# Reading a nanobody interface with a bacterial mRNA interferase

Target, a bacterial mRNA interferase: MSSSAAREIRRGDIYWLDSDETGGAIPGIPHPHVVVQDDVFNRSRIASVVVCALSSNLKRIKEPGNVLLEVGEGGLEKPSIVLVSQISAVDKARLGPYIGALSAERVEQILSGLRFQQASFFKR

Starting nanobody: EVQLVESGGGVVQPGRSLRLSCAASGFTISDYFMHWVRQAPGKGLEWIGNIGNGGYTNYNPSLKSLVTISRDDSTNTLYLQMNSLRAEDTAIYYCARFGKIFADDLLKGLDSWGKGTLVTVSS

Computed backbone of the complex, before any changes:
């Protein structure tokens, strides 16, 4: 069964993802997204996967909970920011080419950033 | 060496259909987002649509009902089907590959382009 051409999606994997269609003449640019969905769901027949967008705009590190990835991490050729505020569910079929995978430690930092963003808002 | 060669252009009458081809070599097209872009005389580039490595397509909303992008992985060829052609569809049509470059501008992210094929819609 695992001999199919489809790559198994795992938490911490980074994929190119095309933006949804928009009303403009040029839609959004494909850019990297990291899978944050638990592997129990990734291995299931659930059609969707939860991802966070990455940005090459390094000033975005100043936004609470974001994580800086260094050159070479996860196969990325540029330093990148994981944008915890840009979490979304997408159809697995929309994922573009695989880029690479983050370490378990980086995945934990991202999950921690997600929790921090939500908790810090409510603890005011 | 990465190459993209468009074909199938020519003079067609209004209301007719036309299928353009883009033969790719030096890479496997199903590993990339592949795009069609056109440029009418004296105008800027207009994005038509793309197809992702899983076969998912996206289209310029103004063209969505008139075009279909498809791909034949066994021949490494990208296609653009255009229907109900009008005079304003006269343009040079390019195929292009998204280069897996972390860019803030789609056109900067298209790292390989064909030379284009001219479509002239004229009675």
């Amino acid at each position: 069964m695992s001999s199919s051409a489809a790559r198994e999606i795992r938490r911490g994997d980074i994929y190119w993802l095309d933006s949804d269609e928009t009303g403009g003449a040029i839609p959004g640019i494909p850019h990297p997204h990291v899978v944050v969905q638990d592997d129990v769901f990734n291995r299931s027949r659930i059609a969707s996967v939860v991802v966070c967008a990455l940005s090459s705009n390094l000033k975005r590190i100043k936004e609470p909970g974001n994580v800086l990835l260094e050159v070479g991490e996860g196969g990325l050729e540029k330093p990148s920011i994981v944008l915890v505020s840009q979490i979304s569910a997408v159809d697995k079929a929309r994922l573009g080419p695989y880029i690479g995978a983050l370490s378990a430690e980086r995945v934990e930092q991202i999950l921690s950033g997600l929790r921090f963003q939500q908790a810090s808002f409510f603890k005011r | 060496e990465v190459q993209l060669v468009e074909s199938g252009g020519g003079v067609v009458q209004p209301g007719r259909s036309l299928r353009l081809s883009c033969a790719a070599s030096g890479f496997t097209i199903s590993d990339y987002f592949m795009h069609w872009v056109r440029q009418a005389p004296g105008k800027g580039l207009e994005w038509i649509g793309n197809i992702g490595n899983g076969g998912y397509t996206n289209y310029n909303p103004s063209l969505k009902s008139l075009v279909t992008i498809s791909r034949d992985d066994s021949t490494n060829t990208l296609y653009l089907q255009m229907n109900s052609l009008r005079a304003e569809d006269t343009a040079i049509y390019y195929c292009a590959r998204f280069g897996k470059i972390f860019a803030d501008d789609l056109l900067k992210g298209l790292d390989s382009w064909g030379k284009g094929t001219l479509v002239t819609v004229s009675s």

The target's site combines strand residues such as W16, D18 and H31, loops containing P30, K78 and P97, and a helical stretch bearing R94. Numbering is sequential along each chain and follows no antibody scheme. All structures and binding outcomes here are computed, not measured.

Each design adds a mutation to the parent, the best design so far.

## N53R

Before we order N53R, is it predicted to hurt binding?

Result: Yes, predicted binding suffers. In CDR2, N53 rests against target G96 and P97. The longer, charged arginine may fit poorly there, but the model cannot place this design reliably, so the cause is uncertain. The parent keeps N53.

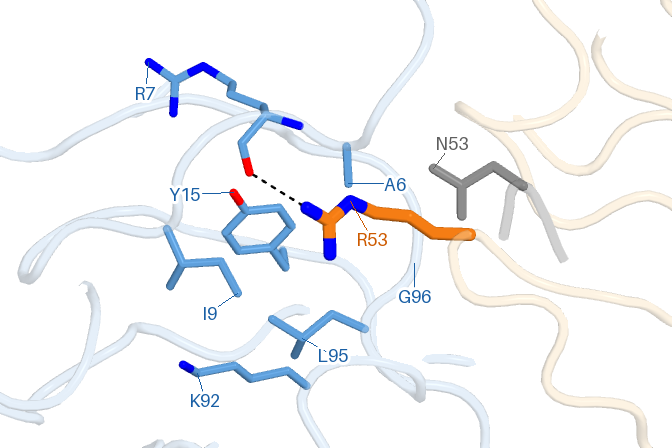
N53R, with the old side chain gray, the new one orange and target residues, including K92, L95 and G96, blue. Dashes in these pictures mark polar contacts in a single prediction; some don't hold up in repeat predictions, and the text doesn't count them.

## A103T

If we introduce A103T, does modelled binding go down?

Result: No, it is predicted to rise sharply. A103 in CDR3 only grazes target I29, whereas T103 makes a backbone hydrogen bond to target H31. Binder D104 gains a hydrogen bond to H31 too, suggesting that threonine helps position the loop. This design becomes the parent.

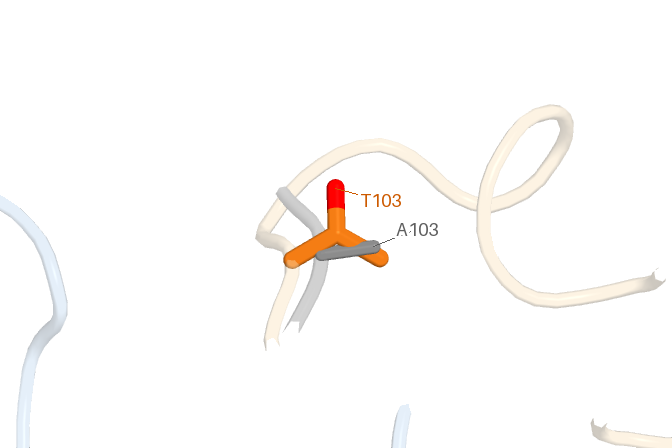
A103T, with no target residue close enough to draw.

## F98I

What is your verdict on F98I: a help, a hindrance or neither?

Result: A major hindrance to predicted binding. F98 in CDR3 lies against target W16 and P30, and the isoleucine design has no dependable pose. A branched side chain probably cannot replace a flat face against those rings. F98 stays.

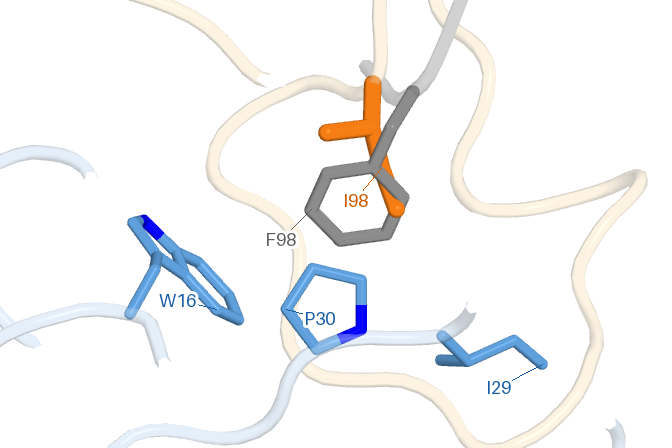
F98I beside target W16, I29 and P30.

## Y56W

Would you say Y56W hurts or helps?

Result: It helps predicted binding. Y56 in CDR2 leans on target R94, while tryptophan also reaches target D91, plausibly because its larger ring system covers more surface. W56 is carried forward.

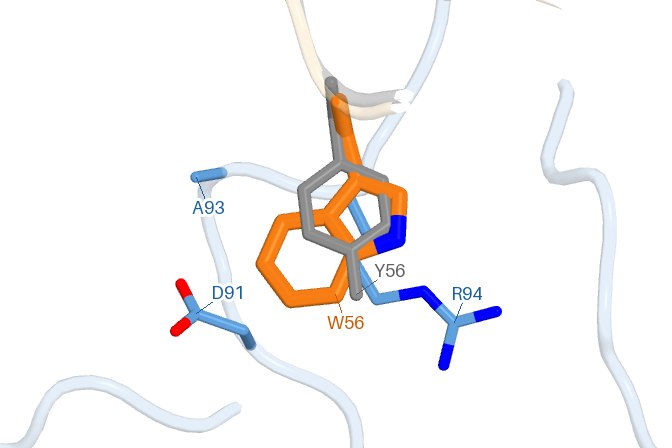
Y56W beside target D91, A93 and R94.

## G109A

How does G109A alter the interaction?

Result: The modelled interaction is enhanced. G109 in CDR3 has no lasting target contact, but alanine meets target I29. Binder T103 loses its backbone hydrogen bond to target H31, a cost perhaps outweighed by the new hydrophobic contact or a stiffer loop. A109 joins T103 and W56 in the parent.

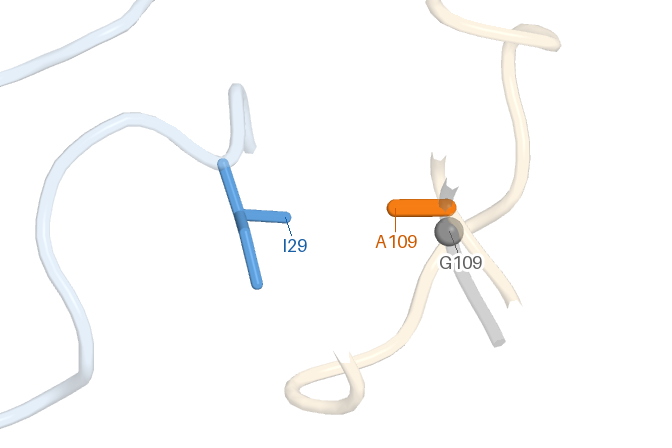
G109A beside target I29.

## W56D

If W56D were adopted, would it be worth keeping?

Result: No, predicted binding declines. W56 in CDR2 now covers target D91, A93 and R94. Aspartate touches only R94, forming a salt bridge. An exposed ion pair may not repay the cost of shedding water and losing an aromatic face. W56 stays.

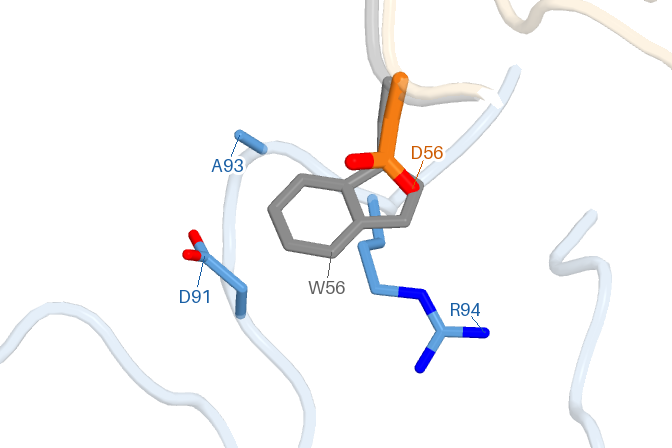
W56D beside target D91, A93 and R94.

## K100V

Before K100V goes on the order sheet, should we expect it to hurt?

Result: Yes, computed binding suffers badly. K100 in CDR3 spans target W16 and P97, but valine reaches only W16. Binder F33 also loses target W16, and binder N53 loses target G96, although binder N58 gains a hydrogen bond to target R94. Lysine's long hydrocarbon stem seems to matter for packing, and the parent retains it.

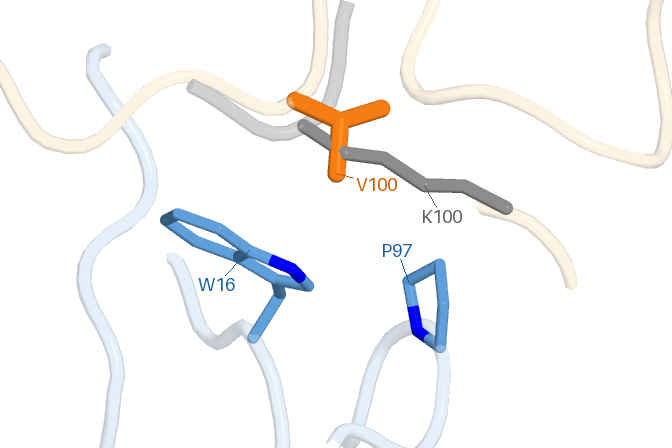
K100V beside target W16 and P97.

## G54E

So if we introduce G54E, does predicted binding drop?

Result: No, it holds steady in the model. G54 in CDR2 has no consistent target partner. Glutamate touches target A93, and binder F33 picks up target L17, but extra contacts need not bring a net benefit. The parent is unchanged.

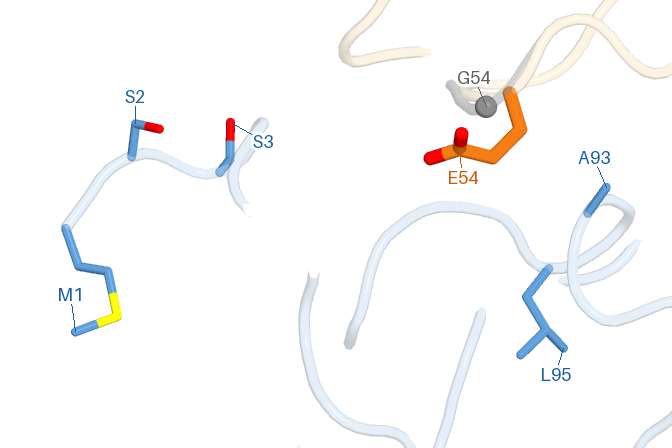
G54E with nearby target residues, including A93 and L95.

## F33R

Is F33R a help, a hindrance or neither?

Result: A severe hindrance to modelled binding. F33 in CDR1 nestles among target W16, D18, P30, G96 and P97. Arginine keeps only D18, forming a salt bridge, and brings its positive charge near target R94.

The binder shifts: its N50 loses hydrogen bonds to target D18 and G28, its W47 trades target G28 for A25 and I26, and its H35 meets target P27. The ion pair apparently cannot replace the ring's broad packing. F33 stays.

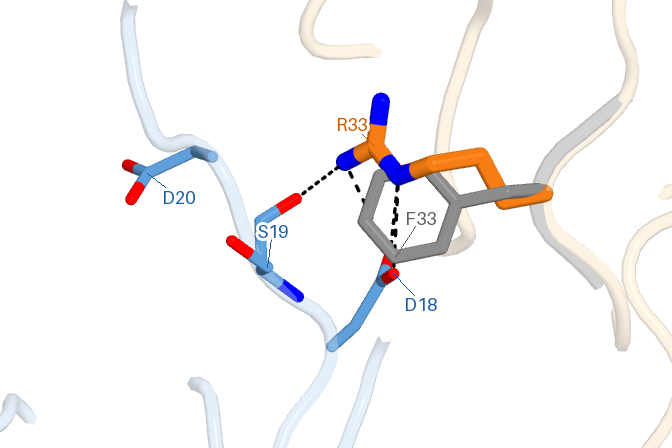
F33R near target D18, S19 and D20, with the old binder laid onto the new pose.

## F102P

Does F102P hurt or help?

Result: It hurts predicted binding greatly. F102 in CDR3 contacts target W16, H31, P32, L54, S55, S56 and K78, with a backbone hydrogen bond to K78. Proline touches only target I99 in a shifted pose.

Binder P61 gains target P27, but binder F33, N50 and N53 lose their links to target W16, G28 and P97, respectively. Both the missing aromatic ring and proline's restricted backbone could contribute. F102 stays.

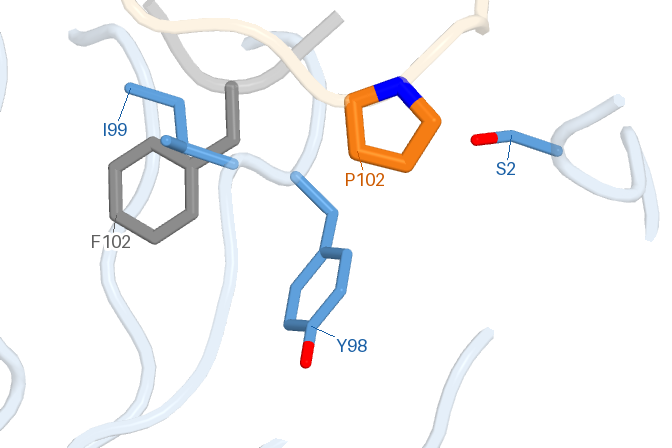
F102P near target S2, Y98 and I99, with the old binder laid onto the new pose.

## F98Y

What does F98Y do to the interaction?

Result: The predicted interaction is greatly diminished. Phenylalanine at this CDR3 position meets target W16 and P30, while tyrosine yields no trustworthy pose. Taken with F98I, this suggests a snug, nonpolar space that suits a ring but not an added hydroxyl. The parent keeps F98.

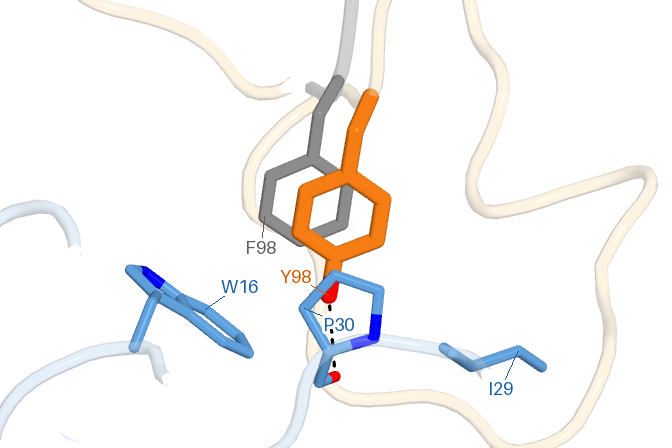
F98Y beside target W16, I29 and P30.

## W56Y

Would W56Y be worth keeping?

Result: Not especially; predicted binding barely changes. Restoring tyrosine in CDR2 keeps target R94 but gives up D91 and A93. Tryptophan's earlier edge does not reappear in this parent, which carries A109, and the contacts do not explain why. W56 remains.

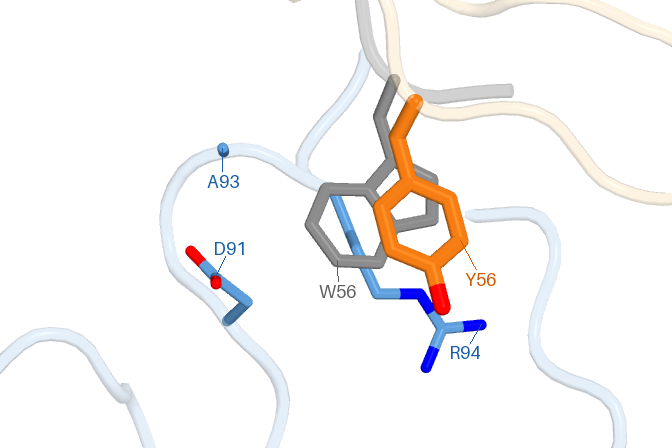
W56Y beside target D91, A93 and R94.

## G55D

Before we order G55D, is it expected to harm binding?

Result: No, it is predicted to be essentially neutral. Neither residue at this CDR2 position holds a target contact. Nearby, binder N53 exchanges packing against target G96 and P97 for hydrogen bonds to the backbone of target A93 and L95, and binder F33 gains target L17. These changes may cancel out. G55 stays.

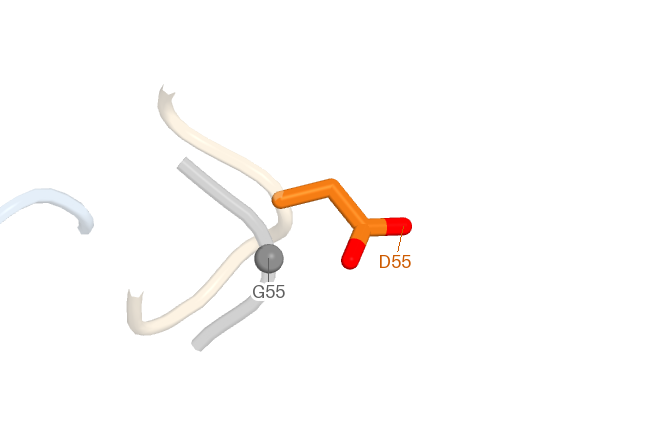
G55D, with no target residue close enough to draw.

## F33L

If we introduce F33L, does computed binding fall?

Result: Yes, it is predicted to drop steeply. The CDR1 phenylalanine bridges target W16, D18, P30, G96 and P97, whereas the leucine design cannot be placed with confidence. Since arginine also fares badly, the ring's shape probably matters, and hydrophobicity alone seems insufficient. F33 remains.

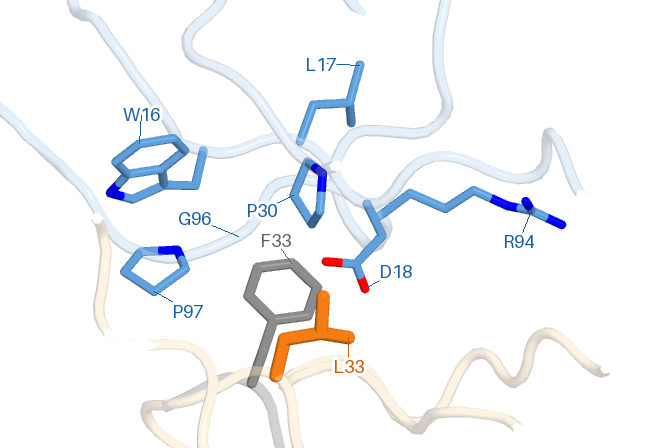
F33L among target residues including W16, D18, P30, G96 and P97.

## F102W

How would you judge F102W: help, hindrance or neither?

Result: Neither, really, for predicted binding. Tryptophan preserves this CDR3 position's contacts, including the backbone hydrogen bond to target K78, and adds target L76 and S80. The pocket appears to accept a larger ring without rewarding it. The parent keeps F102.

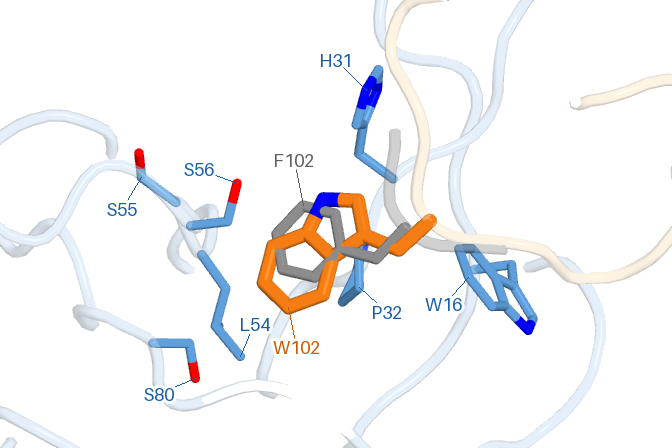
F102W among target residues including W16, H31, P32, L54 and S80.

## T103S

Would you expect T103S to hurt or help?

Result: Neither; modelled binding is about the same. Both CDR3 residues only brush target I29 and H31. Threonine's methyl group looks dispensable, and the shared hydroxyl may be what distinguishes both from alanine. T103 stays.

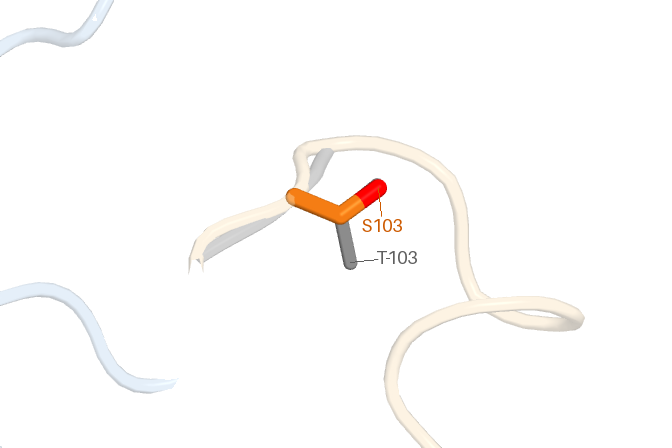
T103S, with no target residue close enough to draw.

## G55A

How does G55A affect the interaction?

Result: It leaves the predicted interaction essentially unaltered. Like glycine, alanine at this CDR2 position finds no steady target partner. Binder D104 gains a contact with target I26, to no evident advantage. The parent is unchanged.

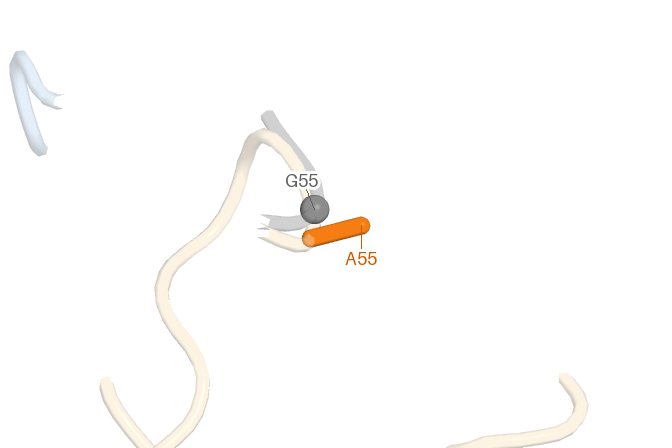
G55A, with no target residue close enough to draw.

## N53Q

If N53Q were adopted, would it earn its place?

Result: Not especially; computed binding hardly moves. Glutamine keeps the CDR2 contacts with target G96 and P97, and binder F33 adds target L17. A slightly longer neutral amide seems acceptable where arginine is not. N53 stays.

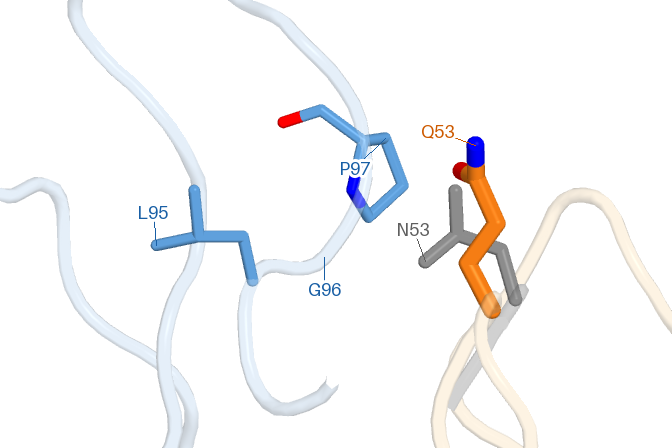
N53Q beside target L95, G96 and P97.

## What this target wants

The best design carries A103T, Y56W and G109A. It has a confidently modelled interface and is predicted to bind far better than the start.

Its sequence: EVQLVESGGGVVQPGRSLRLSCAASGFTISDYFMHWVRQAPGKGLEWIGNIGNGGWTNYNPSLKSLVTISRDDSTNTLYLQMNSLRAEDTAIYYCARFGKIFTDDLLKALDSWGKGTLVTVSS

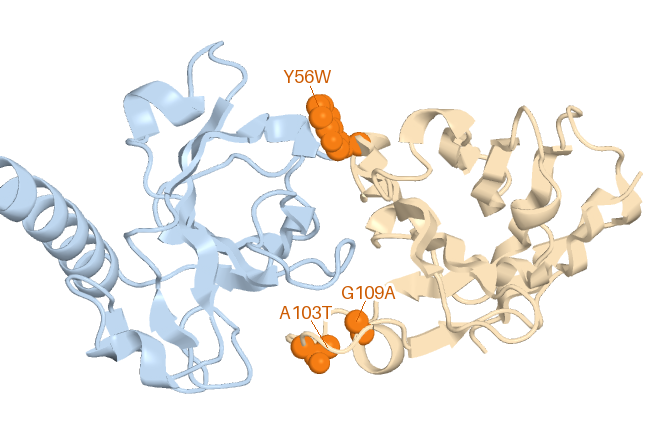
The final complex, with the target pale blue, the binder pale orange and side chains that differ from the start as orange spheres.

The predictions favor an aromatic core around target W16: phenylalanine at binder positions 33 and 98, and phenylalanine or tryptophan at 102. Alongside it, the long binder K100 reaches target W16 and P97, while binder N50 forms hydrogen bonds to target D18 and the G28 backbone.

Around that core, they favor tryptophan or tyrosine at binder position 56 against target R94, alanine at 109 against target I29, threonine or serine at 103, and a neutral amide at 53. Binder positions 54 and 55 tolerate the mutations tried.

They disfavor trading aromatic packing for a salt bridge, as well as arginine at binder position 53, valine at 100 and proline at 102. Even mild-looking changes to the core, such as F33L, F98I and F98Y, are predicted to be costly.